# Nanobody substitutions against a Vagococcus DUF2187 protein

The target was a DUF2187 domain-containing protein from Vagococcus, possibly just one domain of it: MEADKIEVGQTYTCESPLLKKSFKGTVEKIYDLSVLVDVHEFEDTDAKKVDDLNGRLVVPFYSVNPS

The starting binder was a 120-residue nanobody (VHH): QVQLQESGGGLVQPGGSLRLSCAASGSVTGIFSAGWYRQAPGKQREQVATIGSAGTPSYADSVKGRFTISRDNAKNTVYLQMNSLKPEDTAVYYCNANIRLSSGRYENSWGQGTQVTVSS

Predicted complex (target, then binder):
């Protein structure tokens, strides 16, 4: 997703190599090439990893998709 | 088995306030994430506000600055503070939450809804 279309407080479908499945995250902060997201929804197979991350992770812009 | 129960809806004059609550009960160890949705007659259900696992809120443009979502993890409860209410806010409000069960599994659940009516 293009950086100028990503908004803080908006929820997007995200992907990360840290998780097995796509998930939904709300953008908390925008960095130069990535975003910090607060996880809202995830597949149960990722539950352990999401817990280990305290529900927050950094996702590059190219892994953020419109909801 | 999990149940979400909304409360706090009612009739209020324009400019008034209401506080909605959504309490999770049953085999629940916590709420992971949650949201409030609303549906007015003849319209599609729309997202009003969500709150993520770390507490990051998200709001529809139509309610920004007037509504505040919050959570009390100790009570397994999510709130929607609605201020400066308008007739356009009239709808049935539904809670949706991703809930951690006693088994360690997660379940997405909907409440039954609570009516909010804003009218003179």
């Amino acid at each position: 997703m293009e950086a100028d279309k990503i908004e803080v407080g908006q929820t997007y479908t995200c992907e990360s190599p840290l998780l097995k499945k796509s998930f939904k995250g709300t953008v908390e902060k925008i960095y130069d090439l990535s975003v910090l997201v607060d996880v809202h929804e995830f597949e149960d197979t990722d539950a352990k990893k999401v817990d280990d991350l305290n529900g927050r992770l950094v996702v590059p812009f190219y892994s953020v998709n419109p909801s | 088995q999990v149940q979400l129960q909304e409360s706090g809806g009612g009739l209020v004059q324009p400019g008034g306030s209401l506080r909605l609550s959504c309490a999770a009960s049953g085999s629940v160890t916590g709420i992971f994430s949650a949201g409030w949705y609303r549906q007015a007659p003849g319209k599609q259900r729309e997202q009003v506000a969500t709150i993520g696992s770390a507490g990051t809120p998200s709001y529809a443009d139509s309610v920004k600055g007037r509504f505040t979502i919050s959570r009390d993890n100790a009570k397994n409860t999510v709130y929607l503070q609605m201020n400066s209410l308008k007739p356009e806010d009239t709808a049935v409000y539904y809670c949706n939450a991703n809930i951690r069960l006693s088994s360690g599994r997660y379940e997405n659940s909907w409440g039954q809804g609570t009516q909010v009516t804003v009218s003179s």

Residues are numbered sequentially along each chain, not by an antibody scheme. All structures and effects on binding described here were computed, and none was measured.

The site combined target strands carrying T26, E28, D38, H40 and R56, loop residues including F42, and a helical patch around A47 and D51. At the start, the nanobody's CDR2 loop hydrogen-bonded to target D38, CDR1 lay against target H40 and F42, and CDR3 reached the helical patch. Each trial modified the best design so far, called the baseline.

## Trial 1: G52N

G52N, in CDR2, came out far behind in the prediction. The glycine had only grazed target D38, V39 and H40, and with asparagine the model found no reliable way to place the binder. Glycine has no side chain, so its sparse contacts may have concealed a tight fit against the strand.

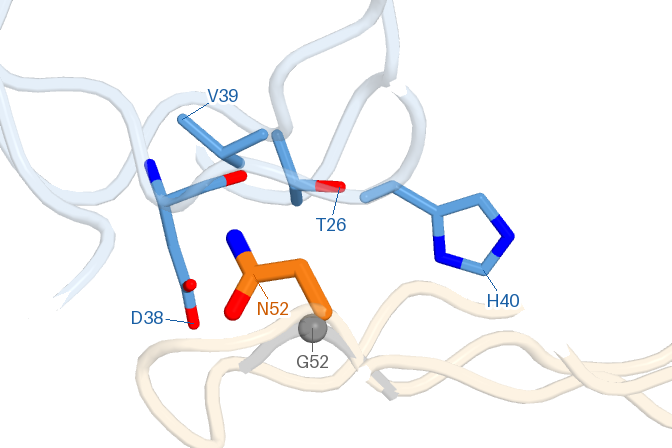
G52N overlaid on the baseline pose near target T26, D38, V39 and H40, with the old side chain gray, the new one orange and target residues blue. Dashes in these pictures mark polar contacts in a single prediction; the text counts only contacts that most of the models share.

## Trial 2: T56Q+N98Y+Y106K

The model rated T56Q+N98Y+Y106K much less likely to bind. In CDR2, T56 had rested on target T26, E28 and D38 and hydrogen-bonded to D38. In CDR3, N98 had bonded to the target H40 backbone, while Y106 lay against target F42 and A47 and bonded to D51. The variant had no dependable pose, and no single substitution could be blamed.

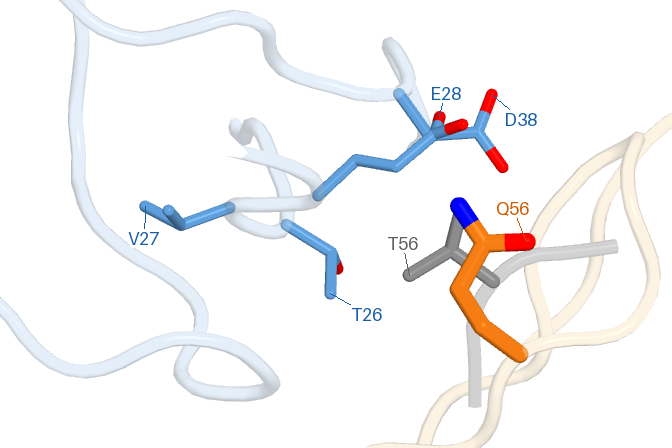
T56Q beside target T26, V27, E28 and D38.

## Trial 3: G52H

With G52H, the design fell behind in the prediction. Histidine put a ring where the CDR2 glycine had brushed target D38, V39 and H40, and the binder's placement became uncertain. Crowding was again plausible, although it did not explain why the larger histidine cost less than asparagine.

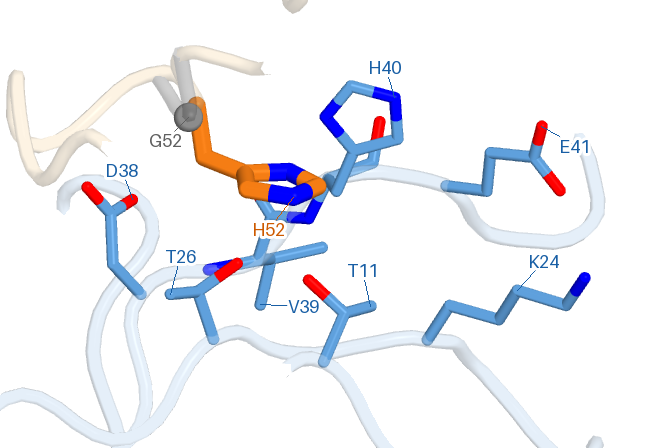
G52H overlaid on the baseline pose near target T26, D38, V39 and H40.

## Trial 4: F32D

F32D made binding far less likely, by the model. This CDR1 phenylalanine had nestled against target V39, H40, F42 and V50, a largely nonpolar patch. Aspartate gave no trustworthy complex, probably because a small, charged side chain covers such a surface poorly and is costly to remove from water.

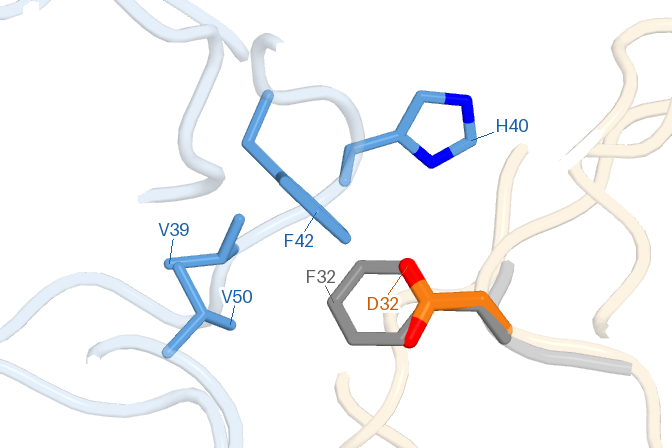
F32D overlaid on the baseline pose near target V39, H40, F42 and V50.

## Trial 5: G55T

The prediction put G55T behind the baseline. The CDR2 glycine had hydrogen-bonded to target D38 through its backbone, whereas the threonine variant could not be placed with confidence. Branched side chains restrict backbone angles, so threonine may have disturbed the loop shape that presented this bond.

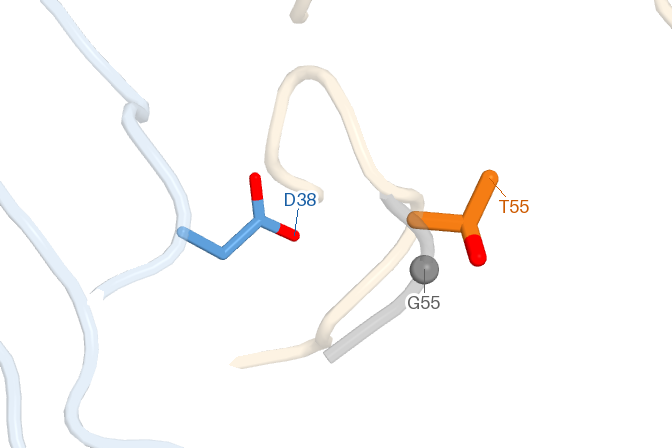
G55T beside target D38.

## Trial 6: G30R

G30R came out ahead in the prediction. The CDR1 glycine had made no lasting contact, while arginine formed a salt bridge with target D51, already the partner of binder R100. A long, positive side chain suited this acidic spot and apparently outweighed the loss of a bond from binder S53 to the target V39 backbone. G30R entered the baseline.

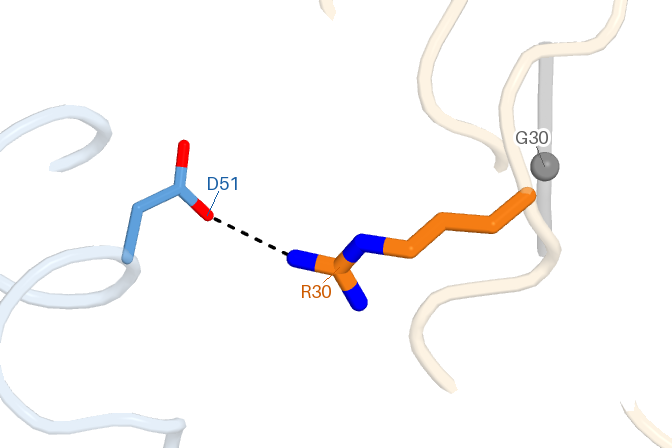
G30R beside target D51.

## Trial 7: F32I+A54F+Y106F

By the model, F32I+A54F+Y106F was more likely to bind. In CDR1, I32 kept contact with target F42 but gave up V39 and V50. In CDR2, F54 retained the backbone bond to target D38 and the contact with R56, and also reached target N54. In CDR3, F106 lacked tyrosine's hydroxyl bond to target D51 and lay against A47, K48 and D51 instead of F42 and A47.

Binder T50, G52 and T56 also gained hydrogen bonds to target H40, while binder S53 lost its side-chain bond to target D38 and its bonds to target V39 and G55. The gain could have come from packing, from this rearrangement or from both. All three substitutions were carried forward.

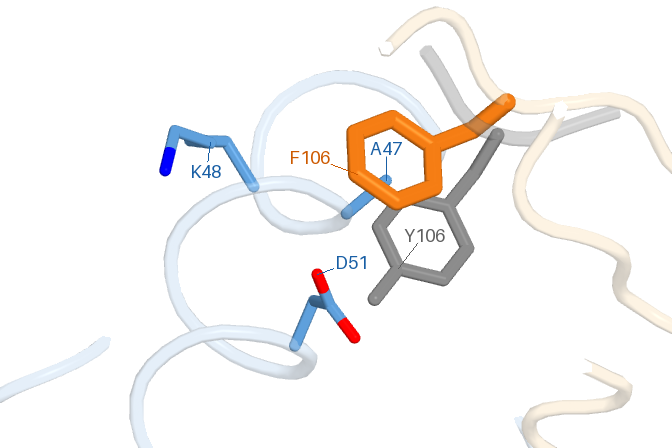
Y106F near target A47, K48 and D51, with the old binder overlaid on the new pose.

## Trial 8: R30L+F54Y+F106H

R30L+F54Y+F106H trailed far behind in the prediction, with no reliable pose. Leucine could not reproduce the CDR1 salt bridge to target D51. The other substitutions made rings more polar, one beside target N54 and R56 and the other against target A47, K48 and D51. The missing charge was a reasonable suspect, but it was not tested alone here.

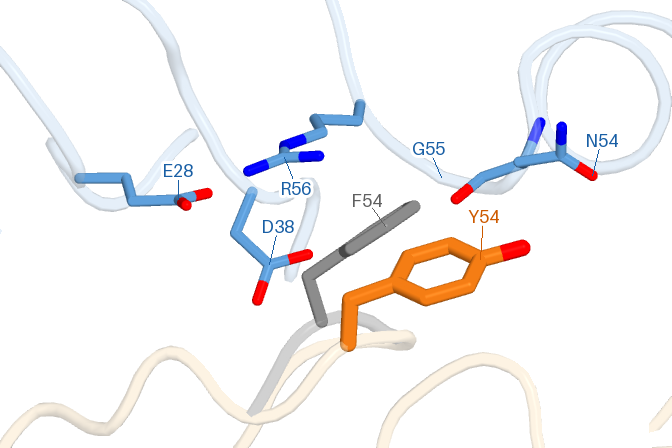
F54Y overlaid on the baseline pose near target E28, D38, N54, G55 and R56.

## Trial 9: G52A

G52A left the design much less likely to bind, by the model. Alanine pressed against target D38 and H40, but the backbone bonds to H40 from both binder G52 and T56 disappeared. Even a methyl group seemed enough to hold CDR2 away from the strand, consistent with the asparagine and histidine results.

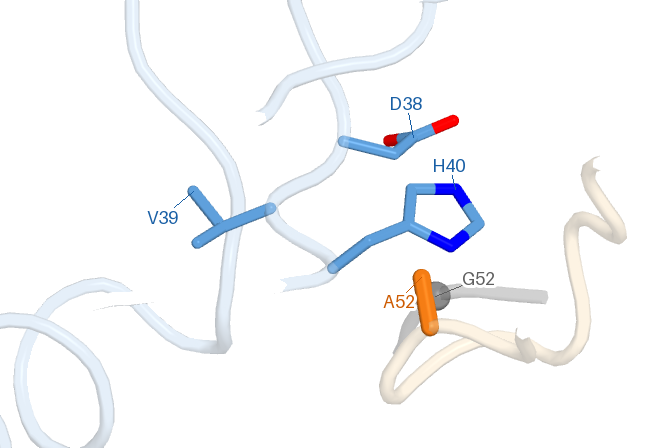
G52A beside target D38, V39 and H40.

## Trial 10: I51G+T56E+F106L

The prediction placed I51G+T56E+F106L far behind and offered no convincing complex. Binder I51 had hardly met target H40, but removing its side chain may have loosened CDR2. Glutamate replaced a threonine bonded to target D38, risking charge repulsion, and leucine removed the CDR3 ring from the helical patch. These possible costs could not be separated.

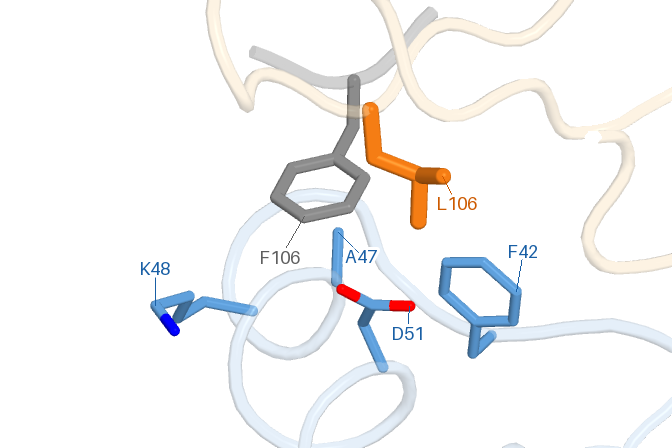
F106L overlaid on the baseline pose near target F42, A47, K48 and D51.

## Trial 11: R30N

For R30N, the model indicated a much lower chance of binding. The shorter, neutral asparagine only skimmed target D51, where arginine had formed a salt bridge, and binder R100 also stopped packing against D51. Together with G30R, this suggested that the CDR1 position needed reach and positive charge, beyond mere polarity.

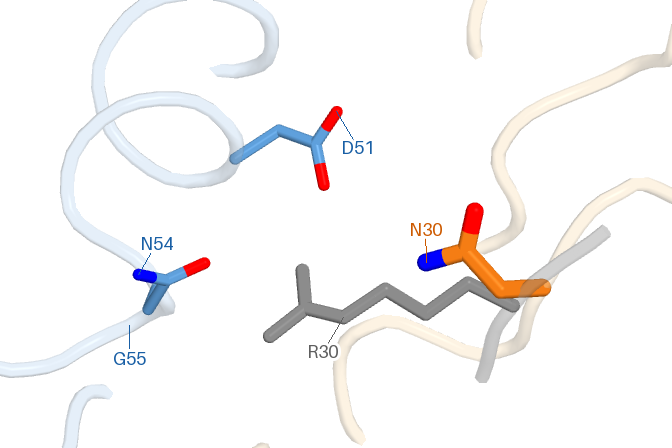
R30N beside target D51, N54 and G55.

## Trial 12: N98L

N98L came out a long way behind in the prediction. In this baseline the CDR3 asparagine sat against target F42, and leucine did the same. The contacts did not explain the drop.

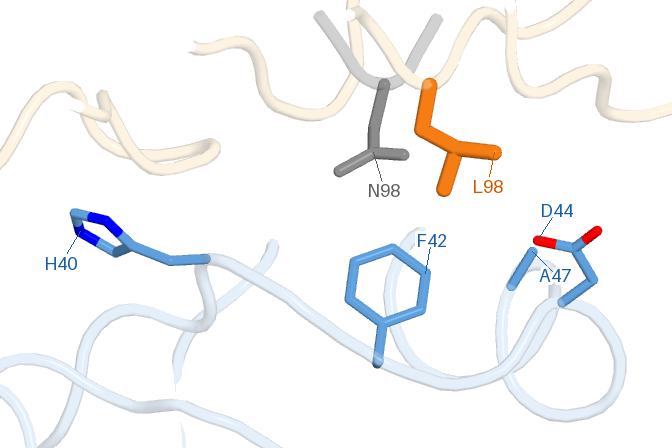
N98L beside target H40, F42, D44 and A47.

## Trial 13: S33P+T56D+S58T

Binding became far less likely with S33P+T56D+S58T, according to the model, and no pose was dependable. In CDR1, S33 had bonded to the target H40 backbone. In CDR2, T56 had bonded to target D38 and H40, and S58 to target T11. Proline's rigidity or aspartate's charge beside D38 could have been responsible, though neither was isolated.

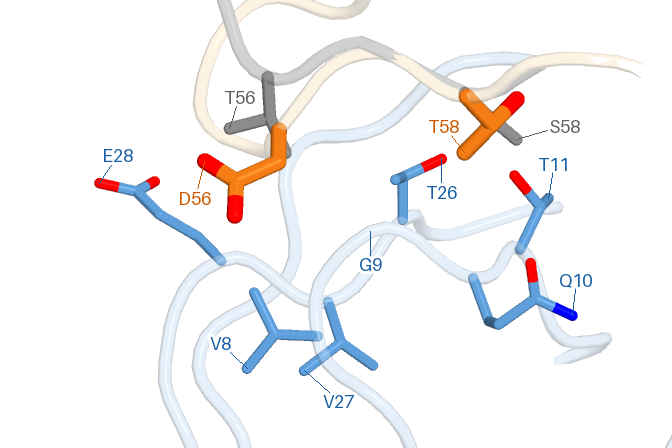
T56D and S58T overlaid on the baseline pose near target G9, T11, T26 and E28.

## Trial 14: I51V+S53N+T56I

I51V+S53N+T56I, all in CDR2, finished about level in the prediction. V51 remained marginal to target H40. N53 kept the backbone bond to target D38 and added packing and a hydrogen bond with target N54. I56 lost threonine's side-chain bond to D38, but kept the backbone bonds and added contact with target E28. Gains and losses may have cancelled, and the baseline stayed unchanged.

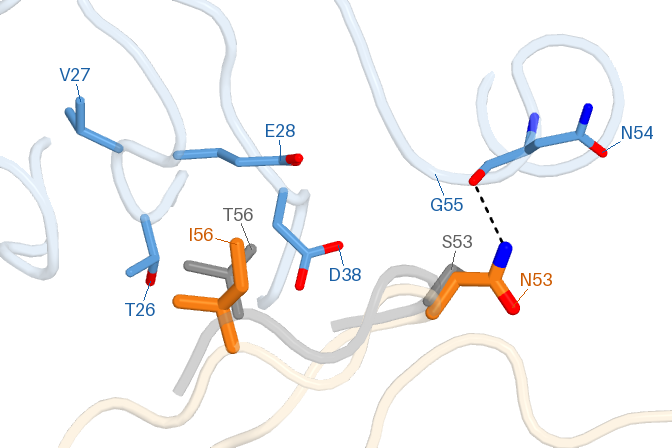
T56I and S53N beside target T26, E28, D38 and N54.

## Trial 15: G55I

The model judged G55I much less likely to bind. Glycine's backbone bond to target D38 gave way to a glancing contact. As with threonine, a branched side chain seemed poorly matched to this bend in CDR2.

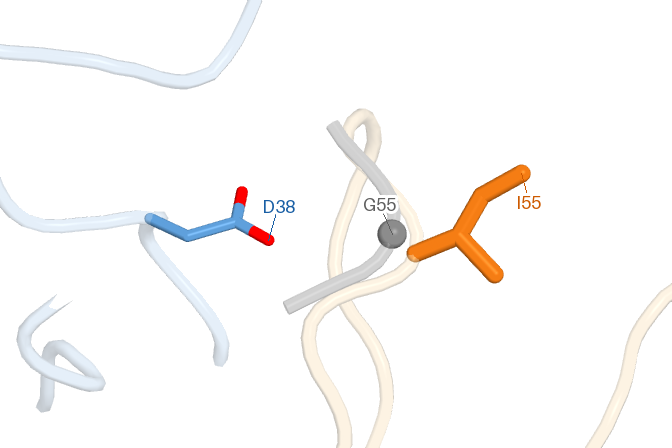
G55I beside target D38.

## Trial 16: I32R

I32R fell far behind in the prediction. The CDR1 isoleucine had leaned on target F42, and arginine left the binder without a reliable placement. Since both charges had now fared badly here, the position appeared to need a nonpolar side chain.

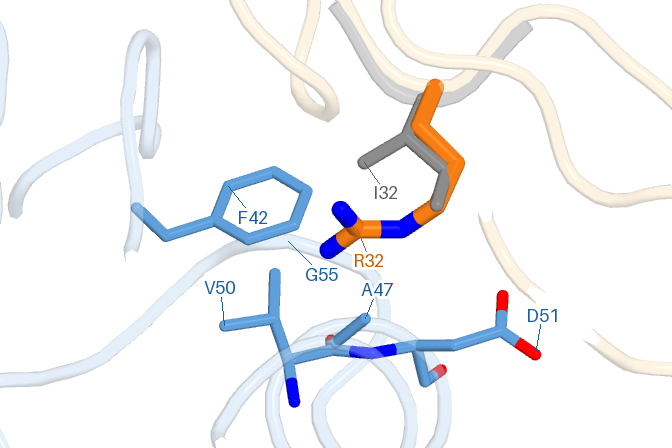
I32R overlaid on the baseline pose near target F42, A47, V50 and D51.

## Trial 17: T56S

T56S was more likely to bind, by the model. Serine preserved the CDR2 threonine's packing on target T26 and D38 and its bonds to D38 and H40, and added a hydrogen bond to target E28. Dropping the methyl group may have freed the hydroxyl to serve both acidic residues.

Elsewhere, binder R30 gained packing against target N54 and a bond to its backbone, and framework residue Q47 bonded to target E41, so the benefit may not have been purely local. T56S joined the baseline.

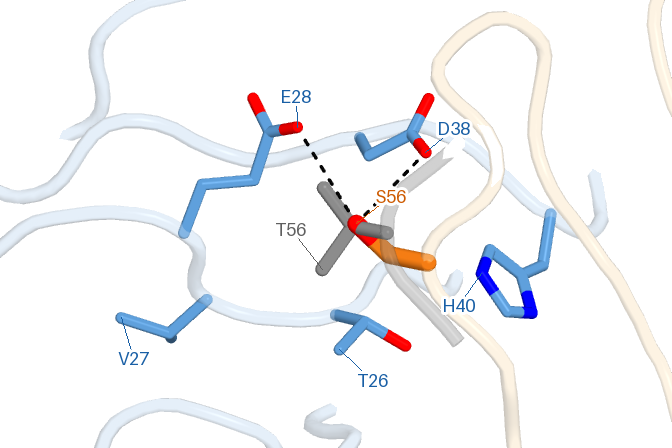
T56S beside target T26, E28, D38 and H40.

## Trial 18: G52S+S56I+S58G

The prediction left G52S+S56I+S58G far behind, without a credible pose. These CDR2 substitutions added a side chain where glycine had bonded to target H40, and removed the hydroxyls that bonded to target E28, D38 and T11. Earlier trials made G52S a likely contributor, but the combination could not establish that.

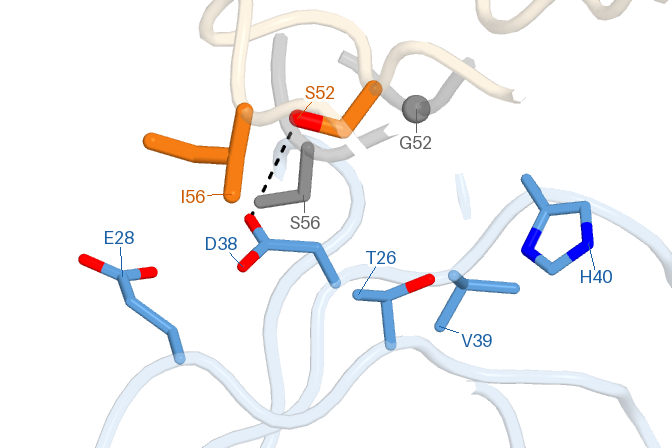
S56I and G52S overlaid on the baseline pose near target T26, E28, D38 and H40.

## Trial 19: S53T

S53T came out behind in the prediction. Threonine kept serine's backbone bond to target D38, but binder G55 lost its own. Binder R30 also exchanged its packing on target N54 and its bond to that backbone for a different hydrogen bond to N54. The added branch may have nudged CDR2 and the nearby arginine out of position.

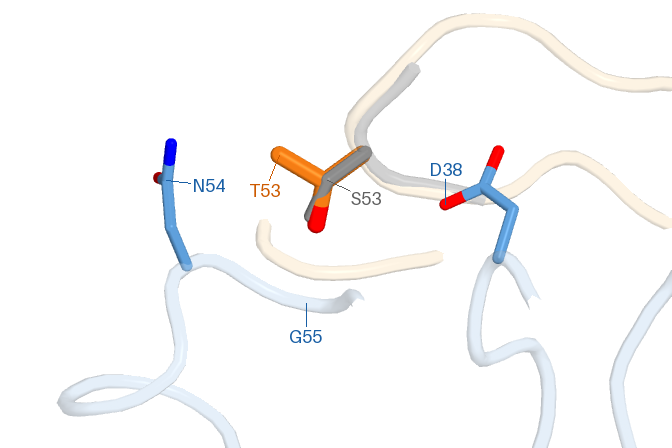
S53T beside target D38, N54 and G55.

## The resulting design

The best design came from trial 17 and carried G30R+F32I+A54F+T56S+Y106F. It was far ahead of the start in the prediction, with a confidently modelled interface.

Its sequence was: QVQLQESGGGLVQPGGSLRLSCAASGSVTRIISAGWYRQAPGKQREQVATIGSFGSPSYADSVKGRFTISRDNAKNTVYLQMNSLKPEDTAVYYCNANIRLSSGRFENSWGQGTQVTVSS

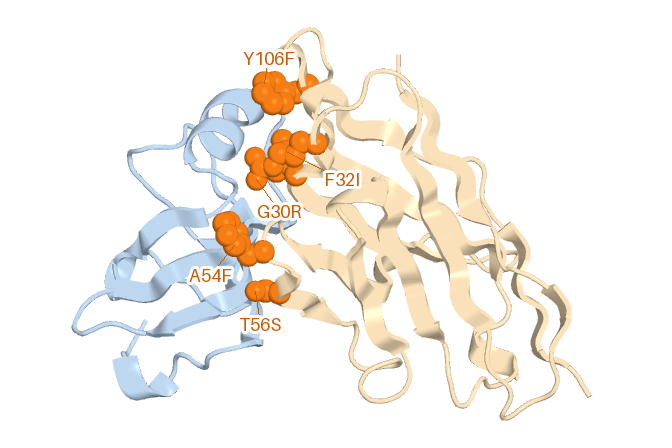
The whole final complex, with the target pale blue, the binder pale orange and side chains that differ from the start as orange spheres.

## What this target wants from a binder

The predictions favored a CDR2 whose backbone could lie close to the target strand, with binder positions 53 to 56 bonding to D38, and 52 and 56 to H40. Glycine was preferred at binder 52 and 55, serine over threonine at 53, and serine at 56, within reach of target E28 and D38. Binder S33, T50 and S58 supplied further hydrogen bonds to target H40 or T11.

At target D51, the model favored arginine at binder 30, alongside R100. Target F42 was best met by a nonpolar residue at binder 32, and asparagine did better than leucine at binder 98. Phenylalanines at binder 54 and 106 covered target R56 and the helical patch, respectively, although they were favored only as a group with I32.

The predictions argued against adding a side chain at binder 52, branching at 53 or 55, placing either charge at 32, or giving up the arginine at 30. Acidic residues at binder 56 also looked risky, though they were tried only in combinations.